Minibinder design against a putative quinol monooxygenase from Ectobacillus

The target is a putative quinol monooxygenase from Ectobacillus, and the sequence used may be one domain of it. The site consists of an exposed strand edge and the helical surface beside it.

Target sequence: MIIIHATLTIDATKEALFLQEITPLLEASRAEEGNISYTLTKNAQKENEFIMVEVWKDLRAVSAHNTSTHFTAFSENARDFVIAPIELKMYEASTLK

Starting 84-residue minibinder: LKLTAFLGGIEVRFEFVGISSEEAKLFVLQISAAFSPEELEEEIKEIEEKIEEAKDDEELREIYEDLKDFLEKRLEERRRAEAR

Computed backbone of the complex, before any changes:
Amino acid sequence: MIIIHATLTIDATKEALFLQEITPLLEASRAEEGNISYTLTKNAQKENEFIMVEVWKDLRAVSAHNTSTHFTAFSENARDFVIAPIELKMYEASTLK
Amino acid sequence: LKLTAFLGGIEVRFEFVGISSEEAKLFVLQISAAFSPEELEEEIKEIEEKIEEAKDDEELREIYEDLKDFLEKRLEERRRAEAR
């Protein structure tokens, strides 16, 4: 099981457009066979900070996502919204017993 | 493993936990696959800077050198395809 956290700092003047344009990414990513969850969250303690929380079955599912049209289409426009370095954490994980 | 890459002019700080260096390199190369020759040139320049910063960490330096080599091959292939 693969967990990804991608932290994005978004231009406050473009937040509404960001949320509008990311919606197709959210919908298509959740429809991928290997996707367990795909959730955009907003940091309650920091304005303009969003965290994409992703859970994938395995690395093959991650590879399919990274090369998908919905991911590459959104990533080409990311520079229009992001105003700070992106922090991306990727974990191989299993549930605790 | 911590890496930094510049993807489409955006700095991305990666942390990989329980992920091999080979899979980490593949991940970085996949998310940059759609970049233009100009964007690839910029990424290569930034990686060269990371190689110098990692001079005291041979394992990390080798990871960045492998990324650079792959991106240079990708850049050459894209330029040949565009020239046709």

The binder's second strand pairs with the target's backbone from I86 to E92, while its first helix lies against the target's L59, V62, S63, N66 and F71. All structures and binding effects here are model predictions, and experiments might show something different. Mutations are always in the binder, and each mutant is compared with the template, the best design up to that point.

The mutant I19L+E39D comes out ahead in the prediction and becomes the template. In its loop, I19 rests on the target's M90 and E92, and L19 also reaches L59 and Y91. On the second helix, E39 only grazes the target's R79, whereas the shorter D39 forms a salt bridge with it. Either change could contribute, although the binder's I31 loses contact with the target's N66.

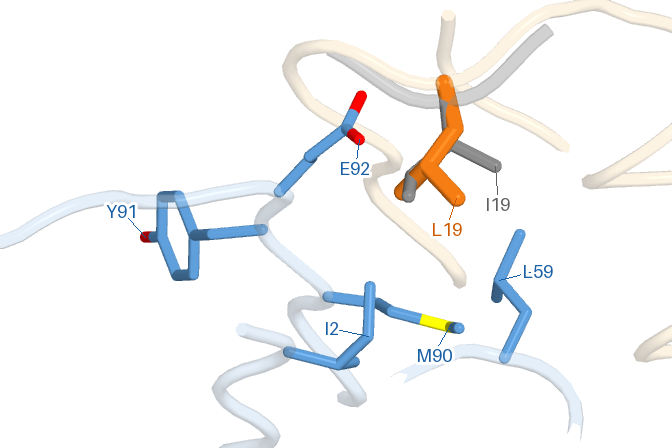
I19L beside the target's L59, M90, Y91 and E92, with the old side chain gray, the new one orange and target residues blue. Dashes in these pictures mark polar contacts in a single prediction; only those that persist from model to model count as bonds in the text.

With E23I+I31V, predicted affinity is far lower. Position 23 still touches the target's L59, but the smaller V31 gives up F71 and only brushes N66. The binder's F27 also loses the target's L88, and the D39 salt bridge disappears. A shortened side chain at 31 may loosen the helix, though the loss of polarity at 23 could matter too.

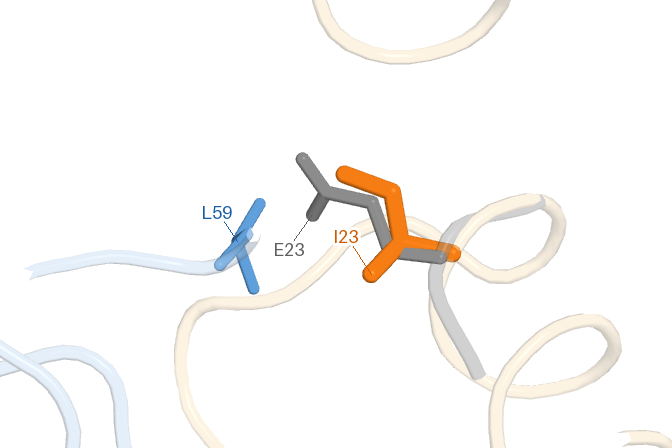
E23I next to the target's L59.

A5V+A34P ranks higher, and both mutations join the template. Position 5, in the first strand, has no steady target contact with either side chain. In the loop after the first helix, P34 keeps alanine's contact with the target's T72 and adds E76, while I31 regains N66. Proline may steady this loop, but an effect of V5 on the binder's own fold cannot be excluded.

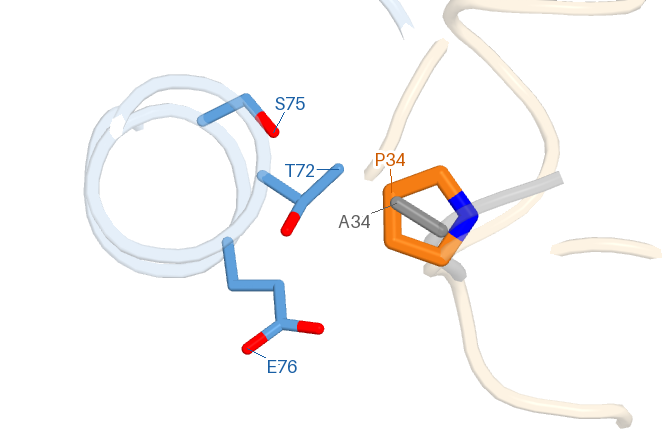
A34P with the target's T72, S75 and E76.

Q30E+I31L leaves the prediction about level, so the template stays. Like glutamine, E30 hydrogen-bonds to the target's S63 and N66, and L31 covers N66 and F71 as isoleucine does. Both replacements preserve size, which seems to be enough here.

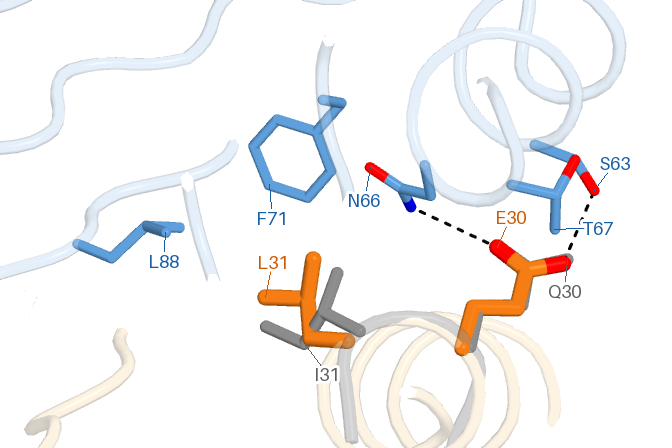
Q30E and I31L near the target's S63, N66, T67, F71 and L88.

L19I+I31L also ranks about even with the template. Isoleucine at 19 trades the target's L59 and Y91 for E92 while keeping M90, and L31 retains N66 and F71. This suggests that leucine at 19 is not, by itself, the source of the first mutant's gain.

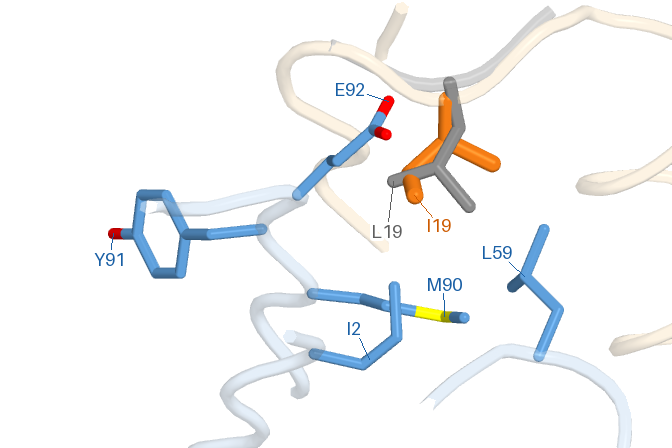
L19I among the target's I2, L59, M90, Y91 and E92.

For L19I+K25I, predicted affinity is essentially unchanged. I19 again sits on the target's M90 and E92, and position 25 on the first helix makes no lasting target contact as lysine or isoleucine. The binder's Q30 picks up the target's T67 without evident benefit.

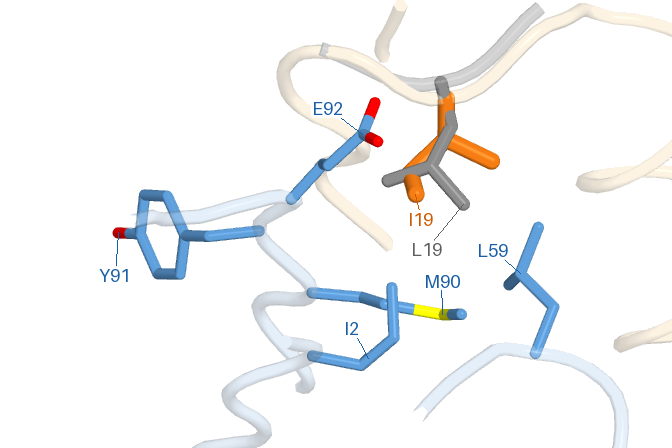
L19I with the target's L59, M90, Y91 and E92 around it.

F14M+Q30E comes out neither ahead nor behind in the prediction. Methionine, flexible and nonpolar, takes over the strand phenylalanine's contact with the target's L88. E30 keeps the hydrogen bonds to S63 and N66, though it lies less closely against N66, and F27 loses the target's I4.

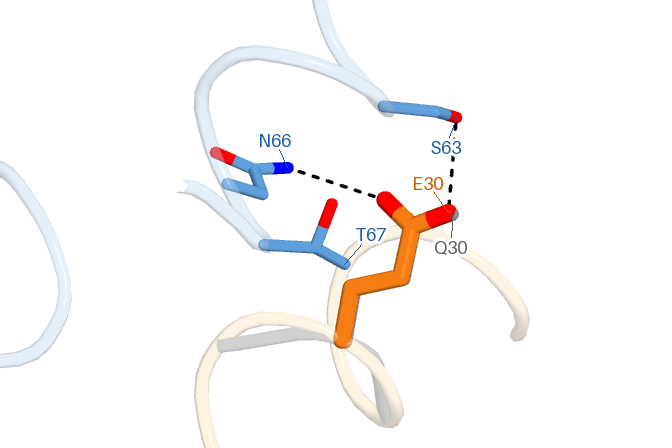
Q30E facing the target's S63, N66 and T67.

F16D+D39I ranks far lower, and the model cannot place the binder with confidence. The mutations remove a ring that lies on the target's M90 and the acid that pairs with R79. A charge against nonpolar methionine is probably costly, but without a reliable complex the new contacts are unknown.

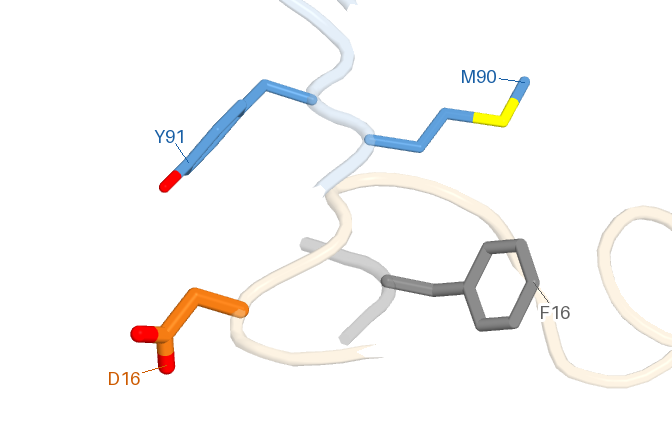
F16D laid onto the template's pose, near the target's M90 and Y91.

L19F+E23Q makes little difference to predicted affinity. F19 keeps the target's L59, M90 and Y91 and extends to I2 and E92, while Q23 still touches L59. Position 19 apparently has room for a ring, and 23 can do without its charge, but the wider contact brings no net gain.

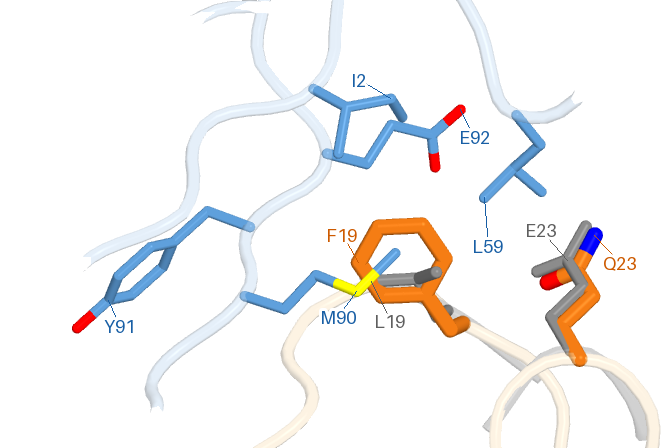
L19F and E23Q beside the target's I2, L59, M90, Y91 and E92.

The modelled interface deteriorates with R13K+F14N. K13 preserves the backbone hydrogen bonds to the target's I86 and L88 but loses arginine's salt bridge and packing with E87. The small, polar N14 hardly reaches L88, and F27 loses the target's I4. Strand pairing at 13 survives, so the cost plausibly lies in the side chains.

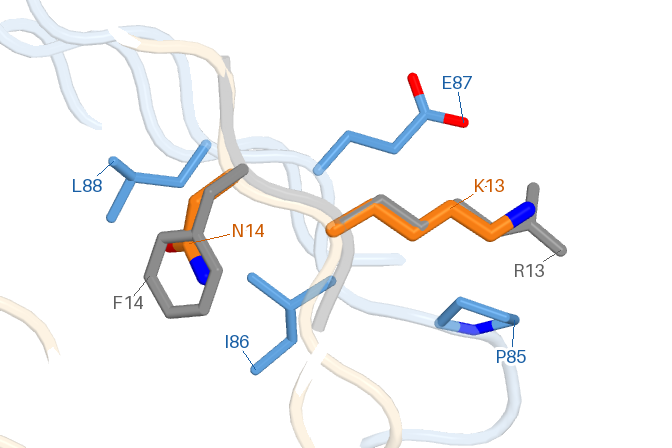
R13K and F14N along the target's P85, I86, E87 and L88.

F16G+D39Q falls far behind in the prediction. Glycine leaves almost nothing against the target's M90, and neutral Q39 has only a glancing contact with R79. The binder's F14 now reaches M90, but I10, L19 and P34 lose the target's V82, Y91 and E76, respectively. Losing the ring may unsettle the whole fit, although the missing salt bridge could share the blame.

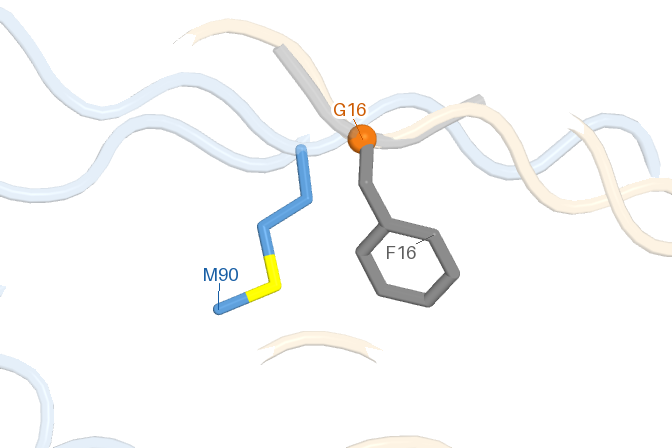
F16G opposite the target's M90.

Predicted affinity is much lower for L19E+F27N. F27 on the first helix spans the target's I4, V62, N66, L88 and M90, of which asparagine retains only M90. E19 leaves L59, M90 and Y91 and just skims E92, another acid. Both mutations put polar groups on a largely nonpolar surface, a likely reason for the drop.

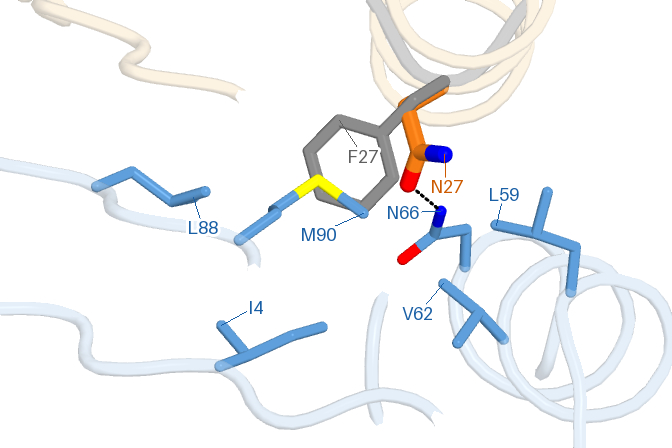
F27N amid the target's I4, L59, V62, N66, L88 and M90.

E15P+L19K ranks far lower and yields no trustworthy binding arrangement. In the template, the backbone of E15 hydrogen-bonds to the target's L88 and M90. Proline lacks the amide hydrogen needed for full pairing, and lysine brings a charge to the patch around L59, M90 and Y91. Either could disrupt the complex.

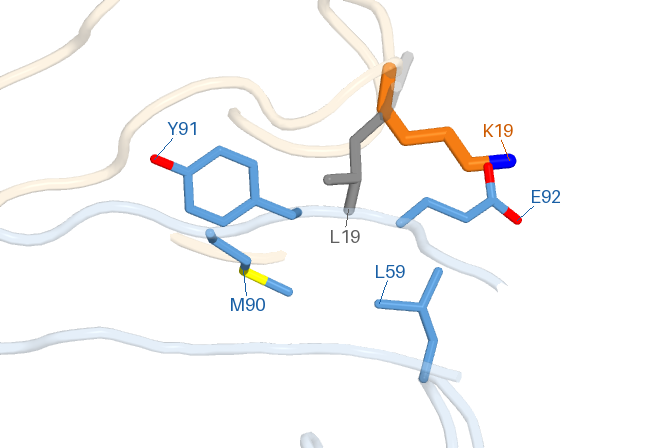
L19K laid onto the template's pose, by the target's L59, M90, Y91 and E92.

With E11S+F14W, the modelled interface deteriorates sharply. S11 keeps the contact with the target's P85 and the backbone bond to I86. W14 reaches M90 as well as L88, but L19 loses M90 and Y91, I10 loses V82, and E23 moves near the like-charged E92 of the target. The bulky tryptophan may displace its neighbours, though its effect is not separated from that of serine.

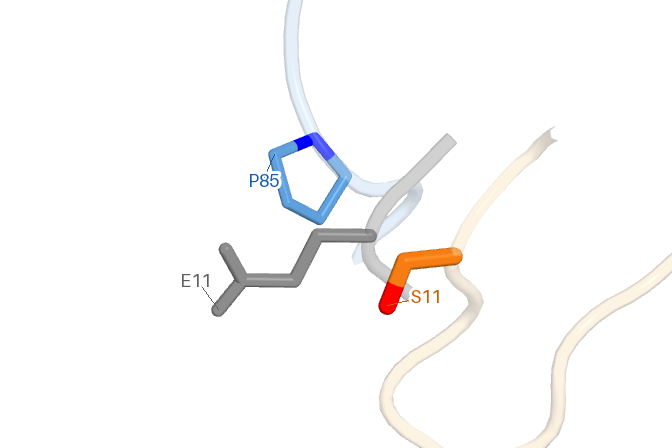
E11S next to the target's P85.

F14M+E23D ranks roughly level with the template. M14 again lies against the target's L88, and the shorter D23 still meets L59. L19 loses the target's Y91 and F27 loses I4, apparently at little cost.

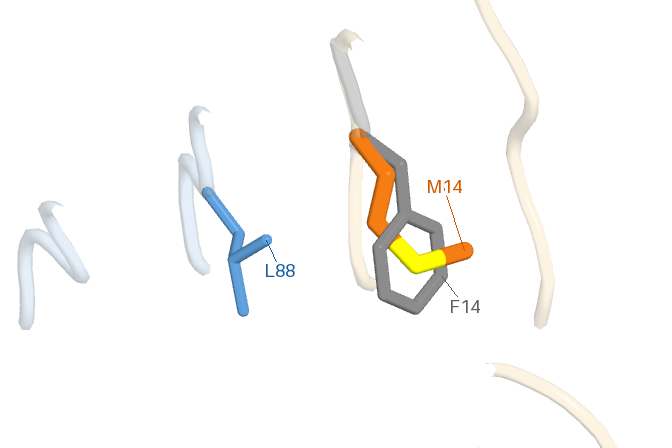
F14M against the target's L88.

F16M+Q30N comes out far behind in the prediction. M16 scarcely contacts the target's M90. N30, shorter than glutamine, keeps the hydrogen bond to S63 and touches T67 but loses N66, and the binder's P34 and F35 lose the target's E76 and S75. Every mutant that replaces F16 fares badly, which points to a need for the ring, although each carries a second mutation.

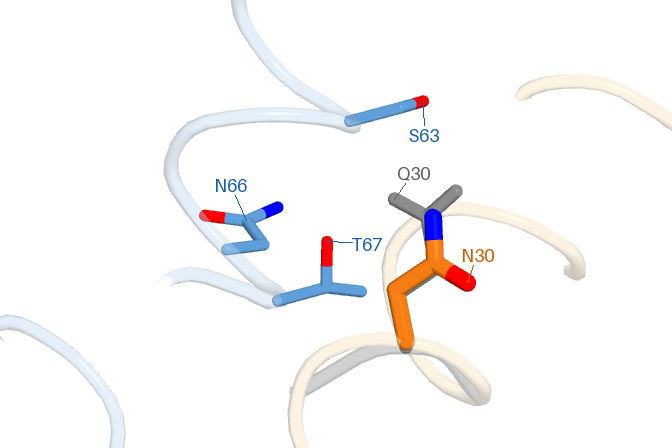
Q30N near the target's S63, N66 and T67.

For F14Y+F35Q, predicted affinity is far lower. Y14 still meets the target's L88, but Q35 in the loop loses phenylalanine's contact with S75. As in the tryptophan mutant, I10 leaves the target's V82 and E23 approaches E92. Position 14 may lack room for anything larger than phenylalanine, and losing the ring at 35 may add to the damage.

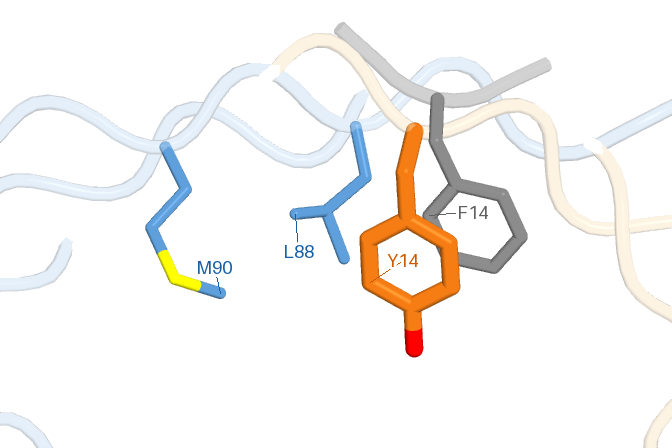
F14Y with the target's L88 and M90.

G8L+F27L ranks lower. L8 keeps the loop's backbone hydrogen bond to the target's R79 and adds contact with S75. L27 touches L59 and M90 but gives up I4, V62, N66 and L88, and the binder's Q30 also loses N66. Leucine seems too small to fill the ring's place, though replacing a loop glycine may impose strain as well.

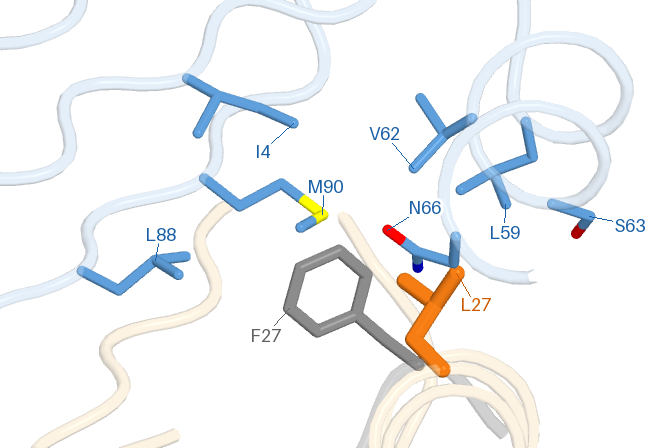
F27L among the target's I4, L59, V62, S63, N66, L88 and M90.

The best design is the template carrying A5V+I19L+A34P+E39D. It ranks higher than the starting design, and its interface is predicted with confidence.

Final sequence: LKLTVFLGGIEVRFEFVGLSSEEAKLFVLQISAPFSPEDLEEEIKEIEEKIEEAKDDEELREIYEDLKDFLEKRLEERRRAEAR

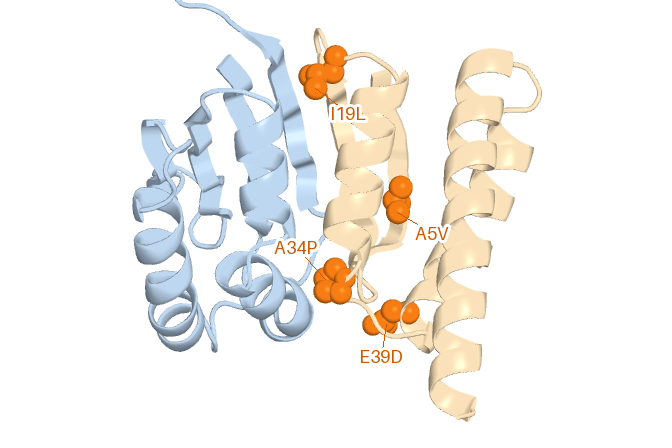
The final complex, with the target pale blue, the binder pale orange and side chains that differ from the start as orange spheres.

The predictions favor a binder that pairs its backbone, through positions 11, 13, 15 and 17, with the target's I86 to E92 strand and covers the adjoining nonpolar surface. That means phenylalanine at 16 against the target's M90, phenylalanine at 27 across I4, V62, L88 and M90, and phenylalanine or methionine at 14 on L88. Position 19 accepts leucine, isoleucine or phenylalanine, and 31 accepts isoleucine or leucine. Around this core, the favored designs have R13 paired with the target's E87, D39 with R79, glutamine or glutamate at 30 reaching S63 and N66, a polar residue at 23, and P34 and F35 against the helix bearing T72, S75 and E76.

Because mutations come in pairs, these preferences are inferences. The predictions argue against proline in the pairing strand, charges at 16 or 19, smaller side chains at 16, 27, 30 or 31, and asparagine, tyrosine or tryptophan at 14.